User: What is the starting design, and how does it sit on its target?

Target, an ArsR-family transcriptional regulator from Aquificaceae: MDCKELARIFYALSEPKRLCMVKLLLEREELCVCDFMRIFKESQPKISFHLKVLREAGLVTSQKRGKWNYYRLNKEAPVIPCVEKLLKDVKLEEKIQLEVKR

Starting nanobody: QVQLQESGGGLVQAGGSLRLSCAASGGTLPPGRMAWFRQAPGKAREFAAGINLMSGEIDYEDSVKGRFTISRDNAKNTMYLQMNSLKPEDTAVYYCAASLLAGGGRLSREKFYDYWGKGTQVTVSS

Predicted complex (target, then binder):
């Protein structure tokens, strides 16, 4: 992995919403674009843009099921264990927690 | 808060049929997935059938496959479980479960369901 590749990873993780998306995928294993739209109250194009940034950095993988794409963390990405440690104590915003579970 | 109400349980002879219903109410958004779990006396609760309401994907536990059919009525926010060819080992309390999210891995993963009904008893006599 060279510096350009690592910089793409840091860019992908520099946006708070994308960090929250990664945190959610750590907690729920897999989510569809529809779930992210409901959680963040954002349009499909805005959600898909963020997921594209994560995917192009190698942080998530996707699978189409029905009309929706479903996303998972890429377990083969070496940075994921580090990101998990960093996110362990991060709290999701209260309104996001209410939309997902409680 | 989503509330789930099961109905349709009862006593039936082996080989008979029952149709369970689960009505969802009280939420501002429809569930993304729903499932039936069952718990026999002295046993852990186990998955029976589930449906992803956003993709249409359906899954069944091997022991009920071919005998049970899960379906839905979107107009009534109601999920059904048609149970045919019932056996004594199908005797259990049947629980309806739901998540607002469509994702969460396999439909059989109990931990990803946030809302649960109180259960309905199904008893199959030999």
């Amino acid at each position: 992995m060279d510096c350009k590749e690592l910089a793409r990873i840091f860019y992908a993780l520099s946006e708070p919403k994308r960090l929250c998306m990664v945190k959610l995928l750590l907690e729920r294993e897999e989510l569809c674009v529809c779930d992210f739209m409901r959680i963040f109250k954002e349009s499909q194009p805005k959600i898909s843009f963020h997921l594209k940034v994560l995917r192009e950095a190698g942080l998530v993988t996707s699978q189409k099921r029905g009309k929706w794409n479903y996303y998972r963390l890429n377990k083969e990405a070496p940075v994921i264990p580090c990101v998990e440690k960093l996110l362990k104590d991060v709290k999701l915003e209260e309104k996001i927690q209410l939309e997902v579970k409680r | 808060q989503v509330q789930l109400q099961e109905s349709g349980g009862g006593l039936v002879q082996a080989g008979g049929s029952l149709r369970l219903s689960c009505a969802a109410s009280g939420g501002t958004l429809p569930p993304g997935r729903m499932a039936w779990f069952r718990q026999a006396p002295g046993k852990a609760r186990e998955f029976a059938a589930g449906i992803n309401l956003m993709s249409g994907e359906i899954d069944y536990e091997d022991s009920v496959k071919g005998r049970f059919t899960i379906s839905r009525d979107n107009a009534k926010n109601t999920m059904y479980l048609q149970m045919n060819s019932l056996k004594p080992e199908d005797t259990a309390v049947y629980y309806c479960a739901a998540s607002l999210l469509a994702g969460g891995g396999r439909l059989s993963r109990e931990k990803f369901y946030d809302y649960w009904g109180k259960g309905t008893q199904v008893t199959v006599s030999s």

Model: All the complexes here are models, and the binding outcomes drawn from them are predictions, not measurements. Numbering runs sequentially along each chain, not by an antibody scheme.

The binder's CDR3 makes most of the contacts. Its Leu101 nestles among the target's Arg28, Leu31, Asp35, Ile39 and Val100, while the neighboring backbone hydrogen-bonds to target Arg38, Asp35 and Glu30. Binder Arg109 and Asp114 form salt bridges with target Glu29 and Arg28, respectively. CDR1 meets target Arg38, and CDR2 reaches target Cys34, Arg65, Trp68 and Tyr70. This design is the first template, meaning the best so far, against which each variant is compared.

User: Binder Gly103 hydrogen-bonds through its backbone to target Asp35. What does G103S do?

Model: The variant ranks far worse, and the model cannot place it on the target with confidence. The loop may need glycine's flexibility here, or lack room for even a small side chain.

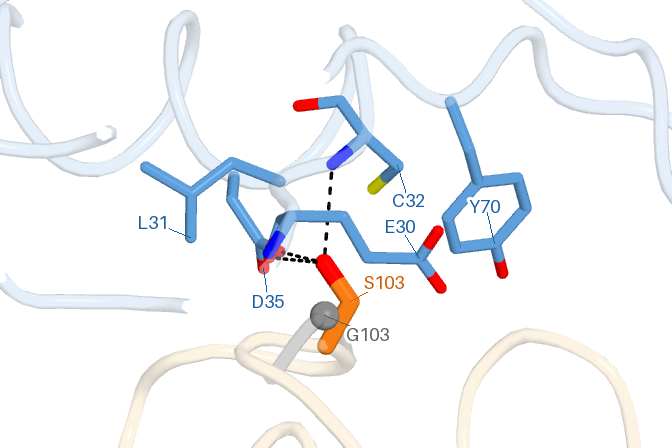
G103S near target Glu30, Asp35 and Tyr70, with the old side chain gray, the new one orange and target residues blue. Only one of the repeated predictions is pictured each time, with dashes for its possible hydrogen bonds; the description keeps to bonds found in a majority of the models.

User: And L100I? The binder's leucine has a backbone hydrogen bond to target Arg38.

Model: The ranking hardly moves, so leucine stays. Isoleucine keeps that bond and adds contact with target Arg102, while binder Ser55 meets target Arg65. Exchanging one greasy side chain for its isomer seems to matter little here.

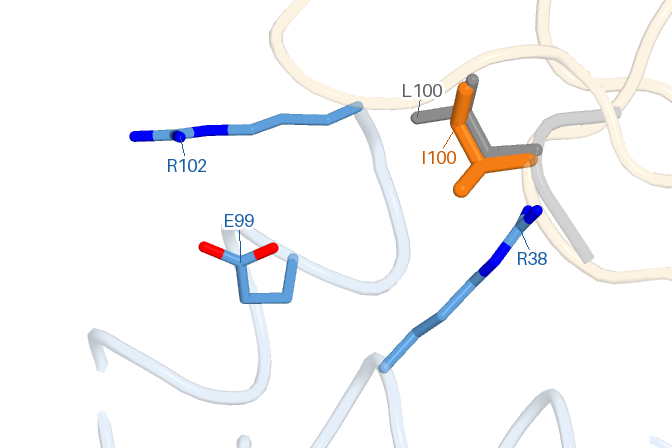
L100I with target Arg38, Glu99 and Arg102.

User: D114Q removes the binder's charge from the salt bridge with target Arg28. How does it fare?

Model: About the same, and the template stands. Glutamine lies against target Lys101. Binder Gly103 gains a backbone bond to target Arg28 and binder Phe112 reaches target Glu27, though binder Leu101 loses target Leu31. The bridge appears dispensable, or these adjustments compensate.

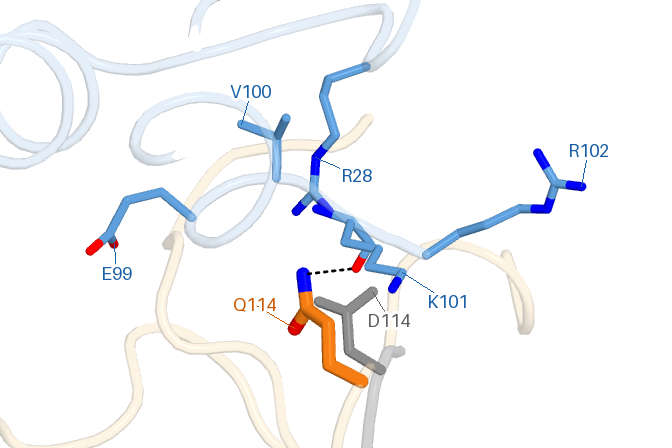
D114Q with target Arg28, Val100, Lys101 and Arg102.

User: What about L101K, at the binder leucine surrounded by target Arg28, Leu31, Asp35, Ile39 and Val100?

Model: Predicted binding is essentially unchanged, and the edit is not kept. The pose shifts, with lysine resting against target Leu98 and Arg28 despite the arginine's like charge. Binder Met54 leaves target Cys34 for Arg38 and Val100. The tie probably reflects a different arrangement, so it doesn't show that lysine suits the original pocket.

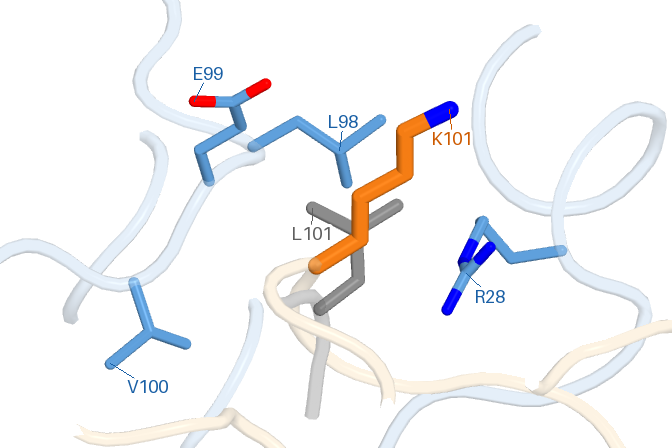
L101K with target Arg28, Leu98 and Val100, the old binder overlaid on the new pose.

User: In CDR2, Ser55 only grazes target Arg65, Gly66 and Tyr70. What comes of S55K?

Model: It ranks lower. Lysine forms a salt bridge with target Glu30, but lies against target Tyr70 and the positive Arg65. Binder Asn52 and Ser99 lose their hydrogen bonds to target Tyr70 and Arg28. Repulsion and these losses may outweigh the new bridge.

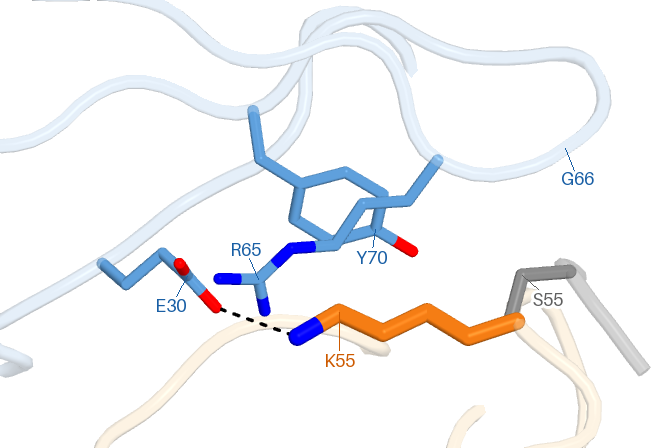
S55K with target Glu30, Arg65, Gly66 and Tyr70.

User: Suppose binder Leu101, in its pocket around target Leu31 and Ile39, becomes aromatic with L101F?

Model: The variant ranks level with the template, which stays. Phenylalanine touches the same target residues as leucine, while binder Ser99 loses its hydrogen bond to target Arg28. The ring apparently fits without offering any advantage.

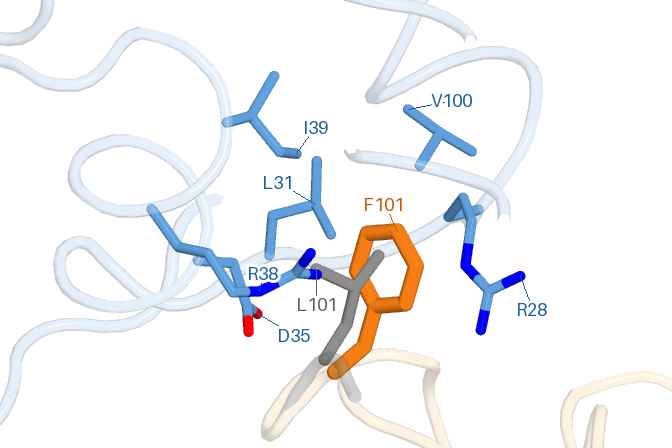
L101F with target Arg28, Leu31, Asp35, Ile39 and Val100.

User: Binder Ala102 bonds to target Asp35 through its backbone. What happens with A102K?

Model: Predicted binding is stronger, and this becomes the template. Lysine keeps the backbone bond and stretches along target Cys32 and Cys34. Binder Arg106 gains a backbone bond and a salt bridge to target Glu29, and binder Gly105 bonds to target Arg28's backbone. Meanwhile, CDR2 loses contacts with target Cys34, Trp68 and Tyr70. A long, positive side chain plausibly suits this surface beside the acidic Asp35, although no salt bridge to it appears.

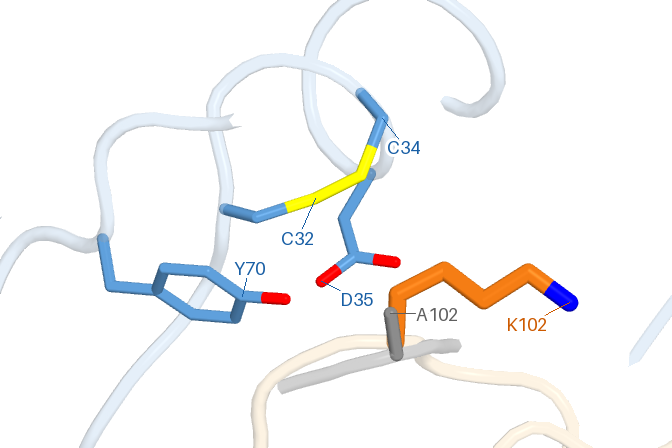
A102K with target Cys32, Cys34, Asp35 and Tyr70.

User: On this template, binder Leu29 just brushes target Arg38 and Arg102. How does L29Y do?

Model: By the model, it is less likely to bind. Tyrosine settles against target Arg38, but binder Arg106 loses both its backbone bond and its salt bridge to target Glu29. The larger CDR1 residue may nudge CDR3 out of position.

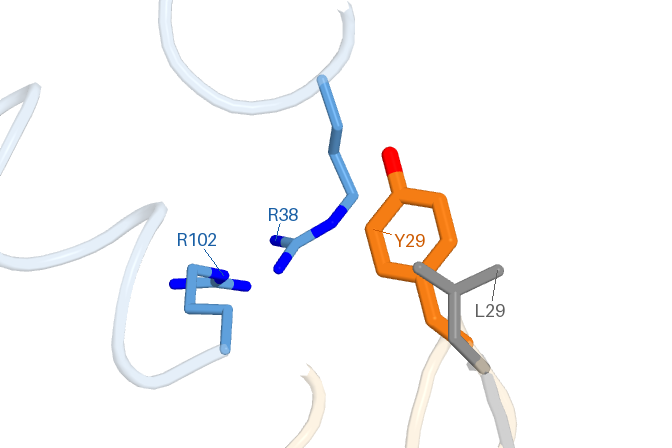
L29Y with target Arg38 and Arg102.

User: K102M replaces the binder lysine that lies along target Cys32 and Cys34 and bonds to target Asp35. What is the result?

Model: It ranks far lower, so lysine stays. Methionine makes the same local contacts, and binder Glu57 gains a salt bridge with target Arg65. However, binder Arg106 loses its bridge to target Glu29, and binder Asp114 and Tyr115 leave target Lys101. Since methionine is similarly long but neutral, lysine's charge probably matters, perhaps by steadying the whole loop's placement.

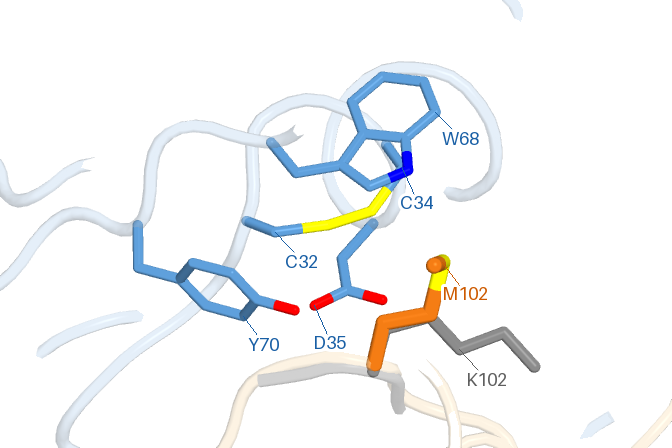
K102M with target Cys32, Cys34, Asp35, Trp68 and Tyr70.

User: Binder Gly104 shares a backbone-to-backbone hydrogen bond with target Glu30. What does G104F do?

Model: Predicted binding weakens. That bond disappears, as does the one from binder Gly105 to target Arg28, and the ring only skims target Glu30, Arg65 and Arg72. Glycine likely lets the two backbones approach in a way that a bulky residue cannot.

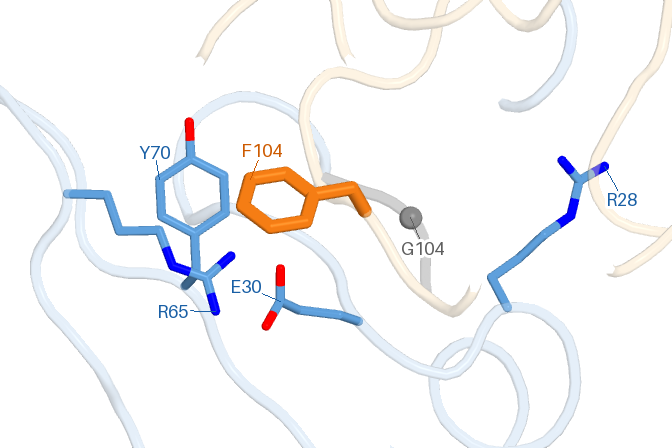
G104F with target Arg28, Glu30, Arg65 and Tyr70.

User: And R106S? The binder's arginine holds target Glu29 by both a backbone bond and a salt bridge.

Model: There is no appreciable change in rank, and arginine is retained. Serine keeps the backbone bond without the bridge, suggesting that the charge pair contributes little.

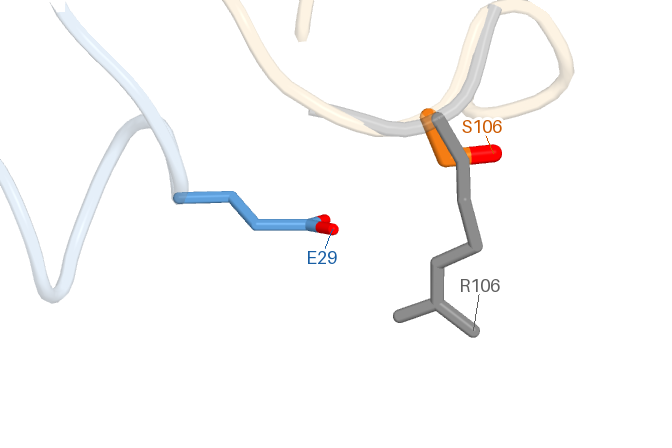
R106S with target Glu29.

User: What does L101F do with binder Lys102 in place? The leucine now touches target Arg28, Leu31, Asp35 and Val100.

Model: This time it ranks worse. Phenylalanine adds target Ile39 to those contacts, and binder Tyr115 bonds to the backbone of target Arg102, but binder Gly105 loses its bond to target Arg28. The contacts don't clearly explain the drop. Perhaps the loop accommodates a ring less easily beside lysine; either way, an edit's effect can depend on the template.

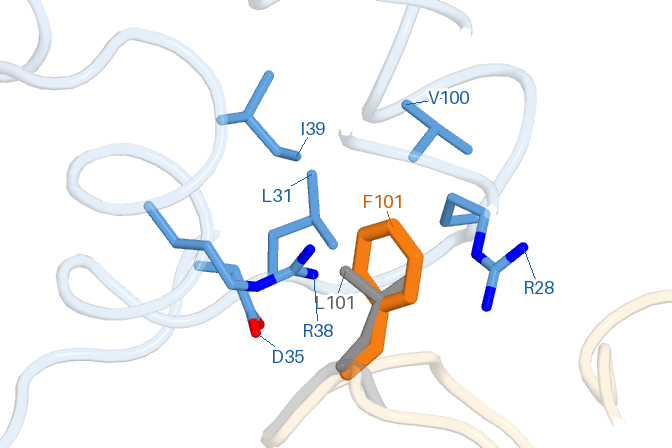
L101F on the Lys102 template, with target Arg28, Leu31, Asp35, Ile39 and Val100.

User: Binder Phe112 rests against target Arg28 and Glu29. How does F112Y compare?

Model: It ranks higher and is carried forward as the template. Tyrosine preserves the packing, hydrogen-bonds to target Glu29 and makes a backbone bond to target Arg28, although binder Gly105 loses its own bond to that arginine. The likely benefit is a hydroxyl that gives the nearby acid a partner while the ring stays in place.

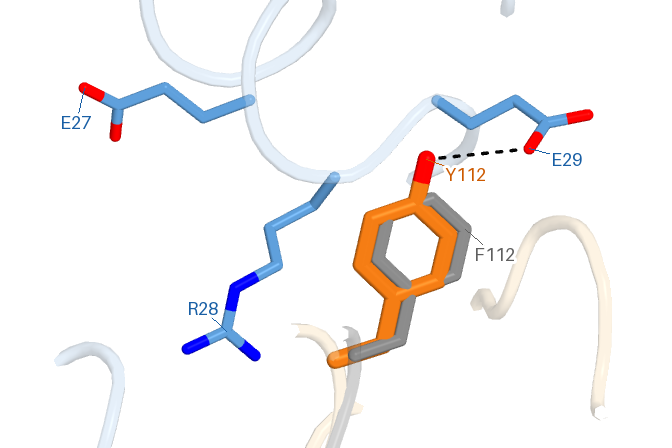
F112Y with target Glu27, Arg28 and Glu29.

User: Binder Leu100 now leans on target Arg102. What about L100T?

Model: The model makes this variant more likely to bind, so it is the new template. Threonine still touches target Arg102 and hydrogen-bonds to its backbone, and it engages target Arg38 through both backbone and side chain. Binder Leu29 also closes in on both arginines. Isoleucine, likewise branched near the backbone, made no difference on the starting design, which points to threonine's hydroxyl and smaller size as the advantage in this polar spot.

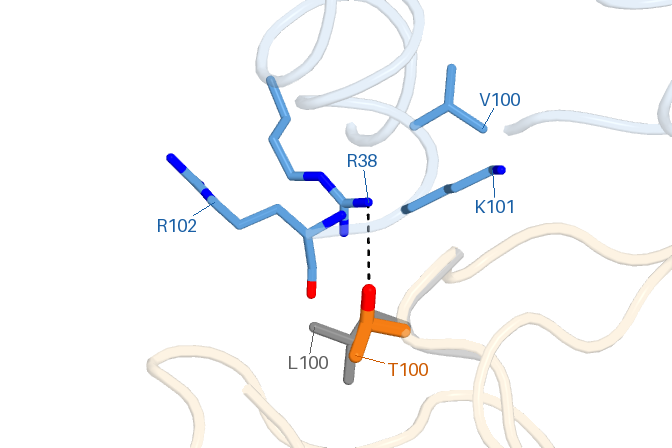
L100T with target Arg38, Val100, Lys101 and Arg102.

User: Binder Lys111 has only slight contact with target Glu27 and Arg28. What follows from K111Y?

Model: Predicted binding is much weaker. Tyrosine is just as peripheral, so direct contacts don't account for it. Lysine might supply a longer-range attraction to target Glu27 or support the loop's shape, but that is conjecture.

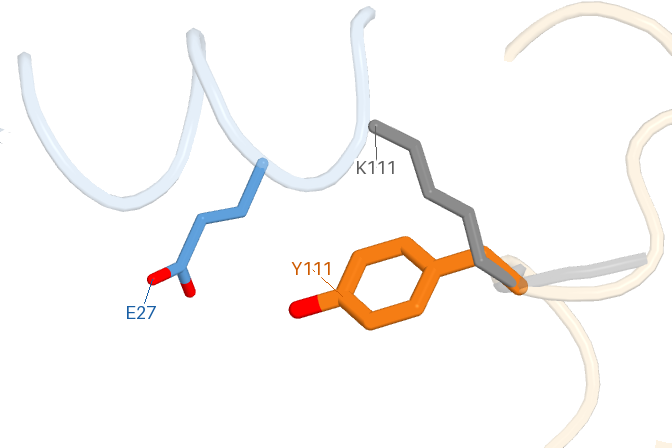
K111Y with target Glu27.

User: How about R106Y, at the binder arginine with the backbone bond and salt bridge to target Glu29?

Model: The variant ranks below the template. Tyrosine keeps only the backbone bond. Serine gave up the same bridge without penalty on an earlier template, so lost charge alone is a poor explanation. The bulky ring may be harder to accommodate.

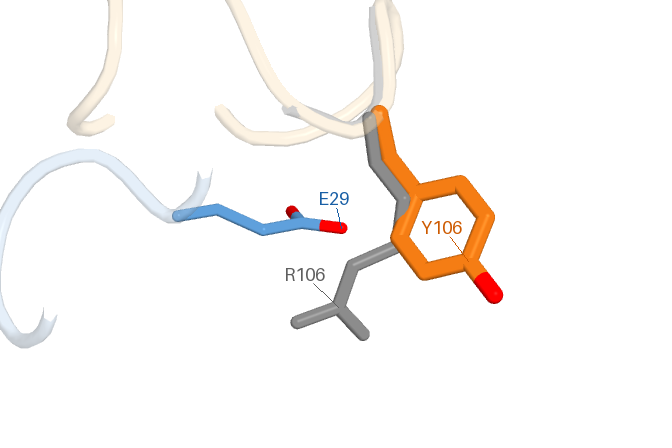
R106Y with target Glu29.

User: Binder Met54 now makes only glancing contact with target Tyr70. What does M54K do?

Model: It ranks worse, and methionine stays. Lysine finds no lasting contact with the target. With so little interaction on either side of the edit, the cause is unclear.

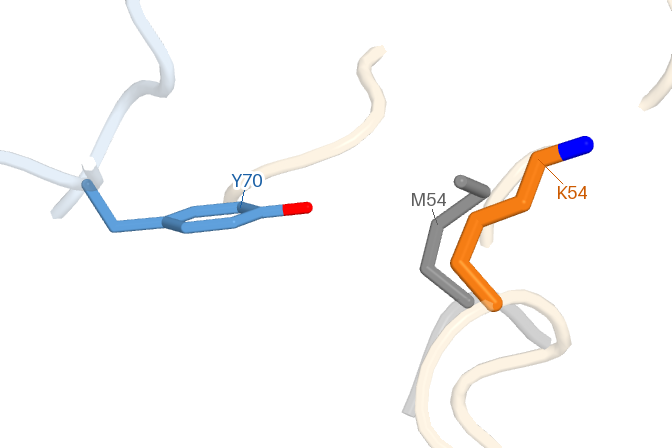
M54K with target Tyr70.

User: Which design is best overall?

Model: The one combining A102K, F112Y and L100T. It ranks far better than the start, and its interface is predicted with confidence.

Final nanobody: QVQLQESGGGLVQAGGSLRLSCAASGGTLPPGRMAWFRQAPGKAREFAAGINLMSGEIDYEDSVKGRFTISRDNAKNTMYLQMNSLKPEDTAVYYCAASTLKGGGRLSREKYYDYWGKGTQVTVSS

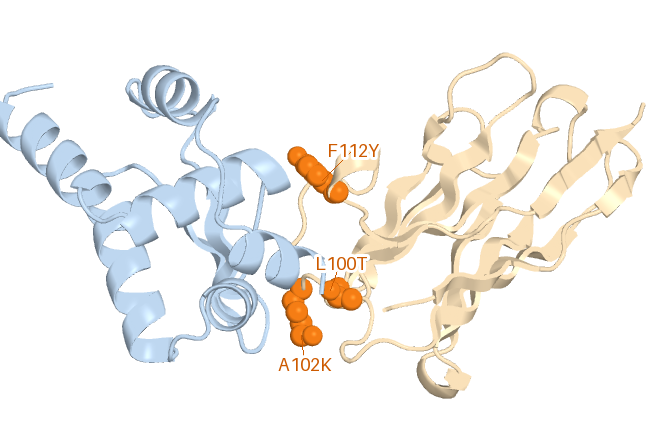
The whole final complex, with the target pale blue, the binder pale orange and side chains that differ from the start as orange spheres.

User: What does this target want from a binder?

Model: The predictions favor an interface carried by CDR3, especially binder positions 100 to 104. Position 100 does best with a small hydroxyl-bearing residue, threonine, that bonds to target Arg38 and Arg102, with binder Leu29 alongside. Leucine at 101 suits the pocket formed by target Arg28, Leu31, Asp35 and Val100. Position 102 favors a long, positive lysine beside target Cys34 and Asp35, and glycines at 103 and 104 let the backbone bond to target Asp35 and Glu30.

Further along the binder, tyrosine at 112 offers both a ring and a hydroxyl to the target's Arg28 and Glu29. Binder Asp114 and Tyr115 meet the target's C-terminal end, and Lys111 is worth preserving despite its scant contact. The salt bridges from binder positions 106 and 114 appear less important, as each can be removed on an earlier template with little predicted effect.

The predictions argue against replacing the glycines at 103 and 104, swapping binder Lys102 for neutral methionine, or putting lysine at binder positions 54 or 55. They also disfavor aromatic rings at binder positions 29, 106 and 111, and at 101 once Lys102 is present.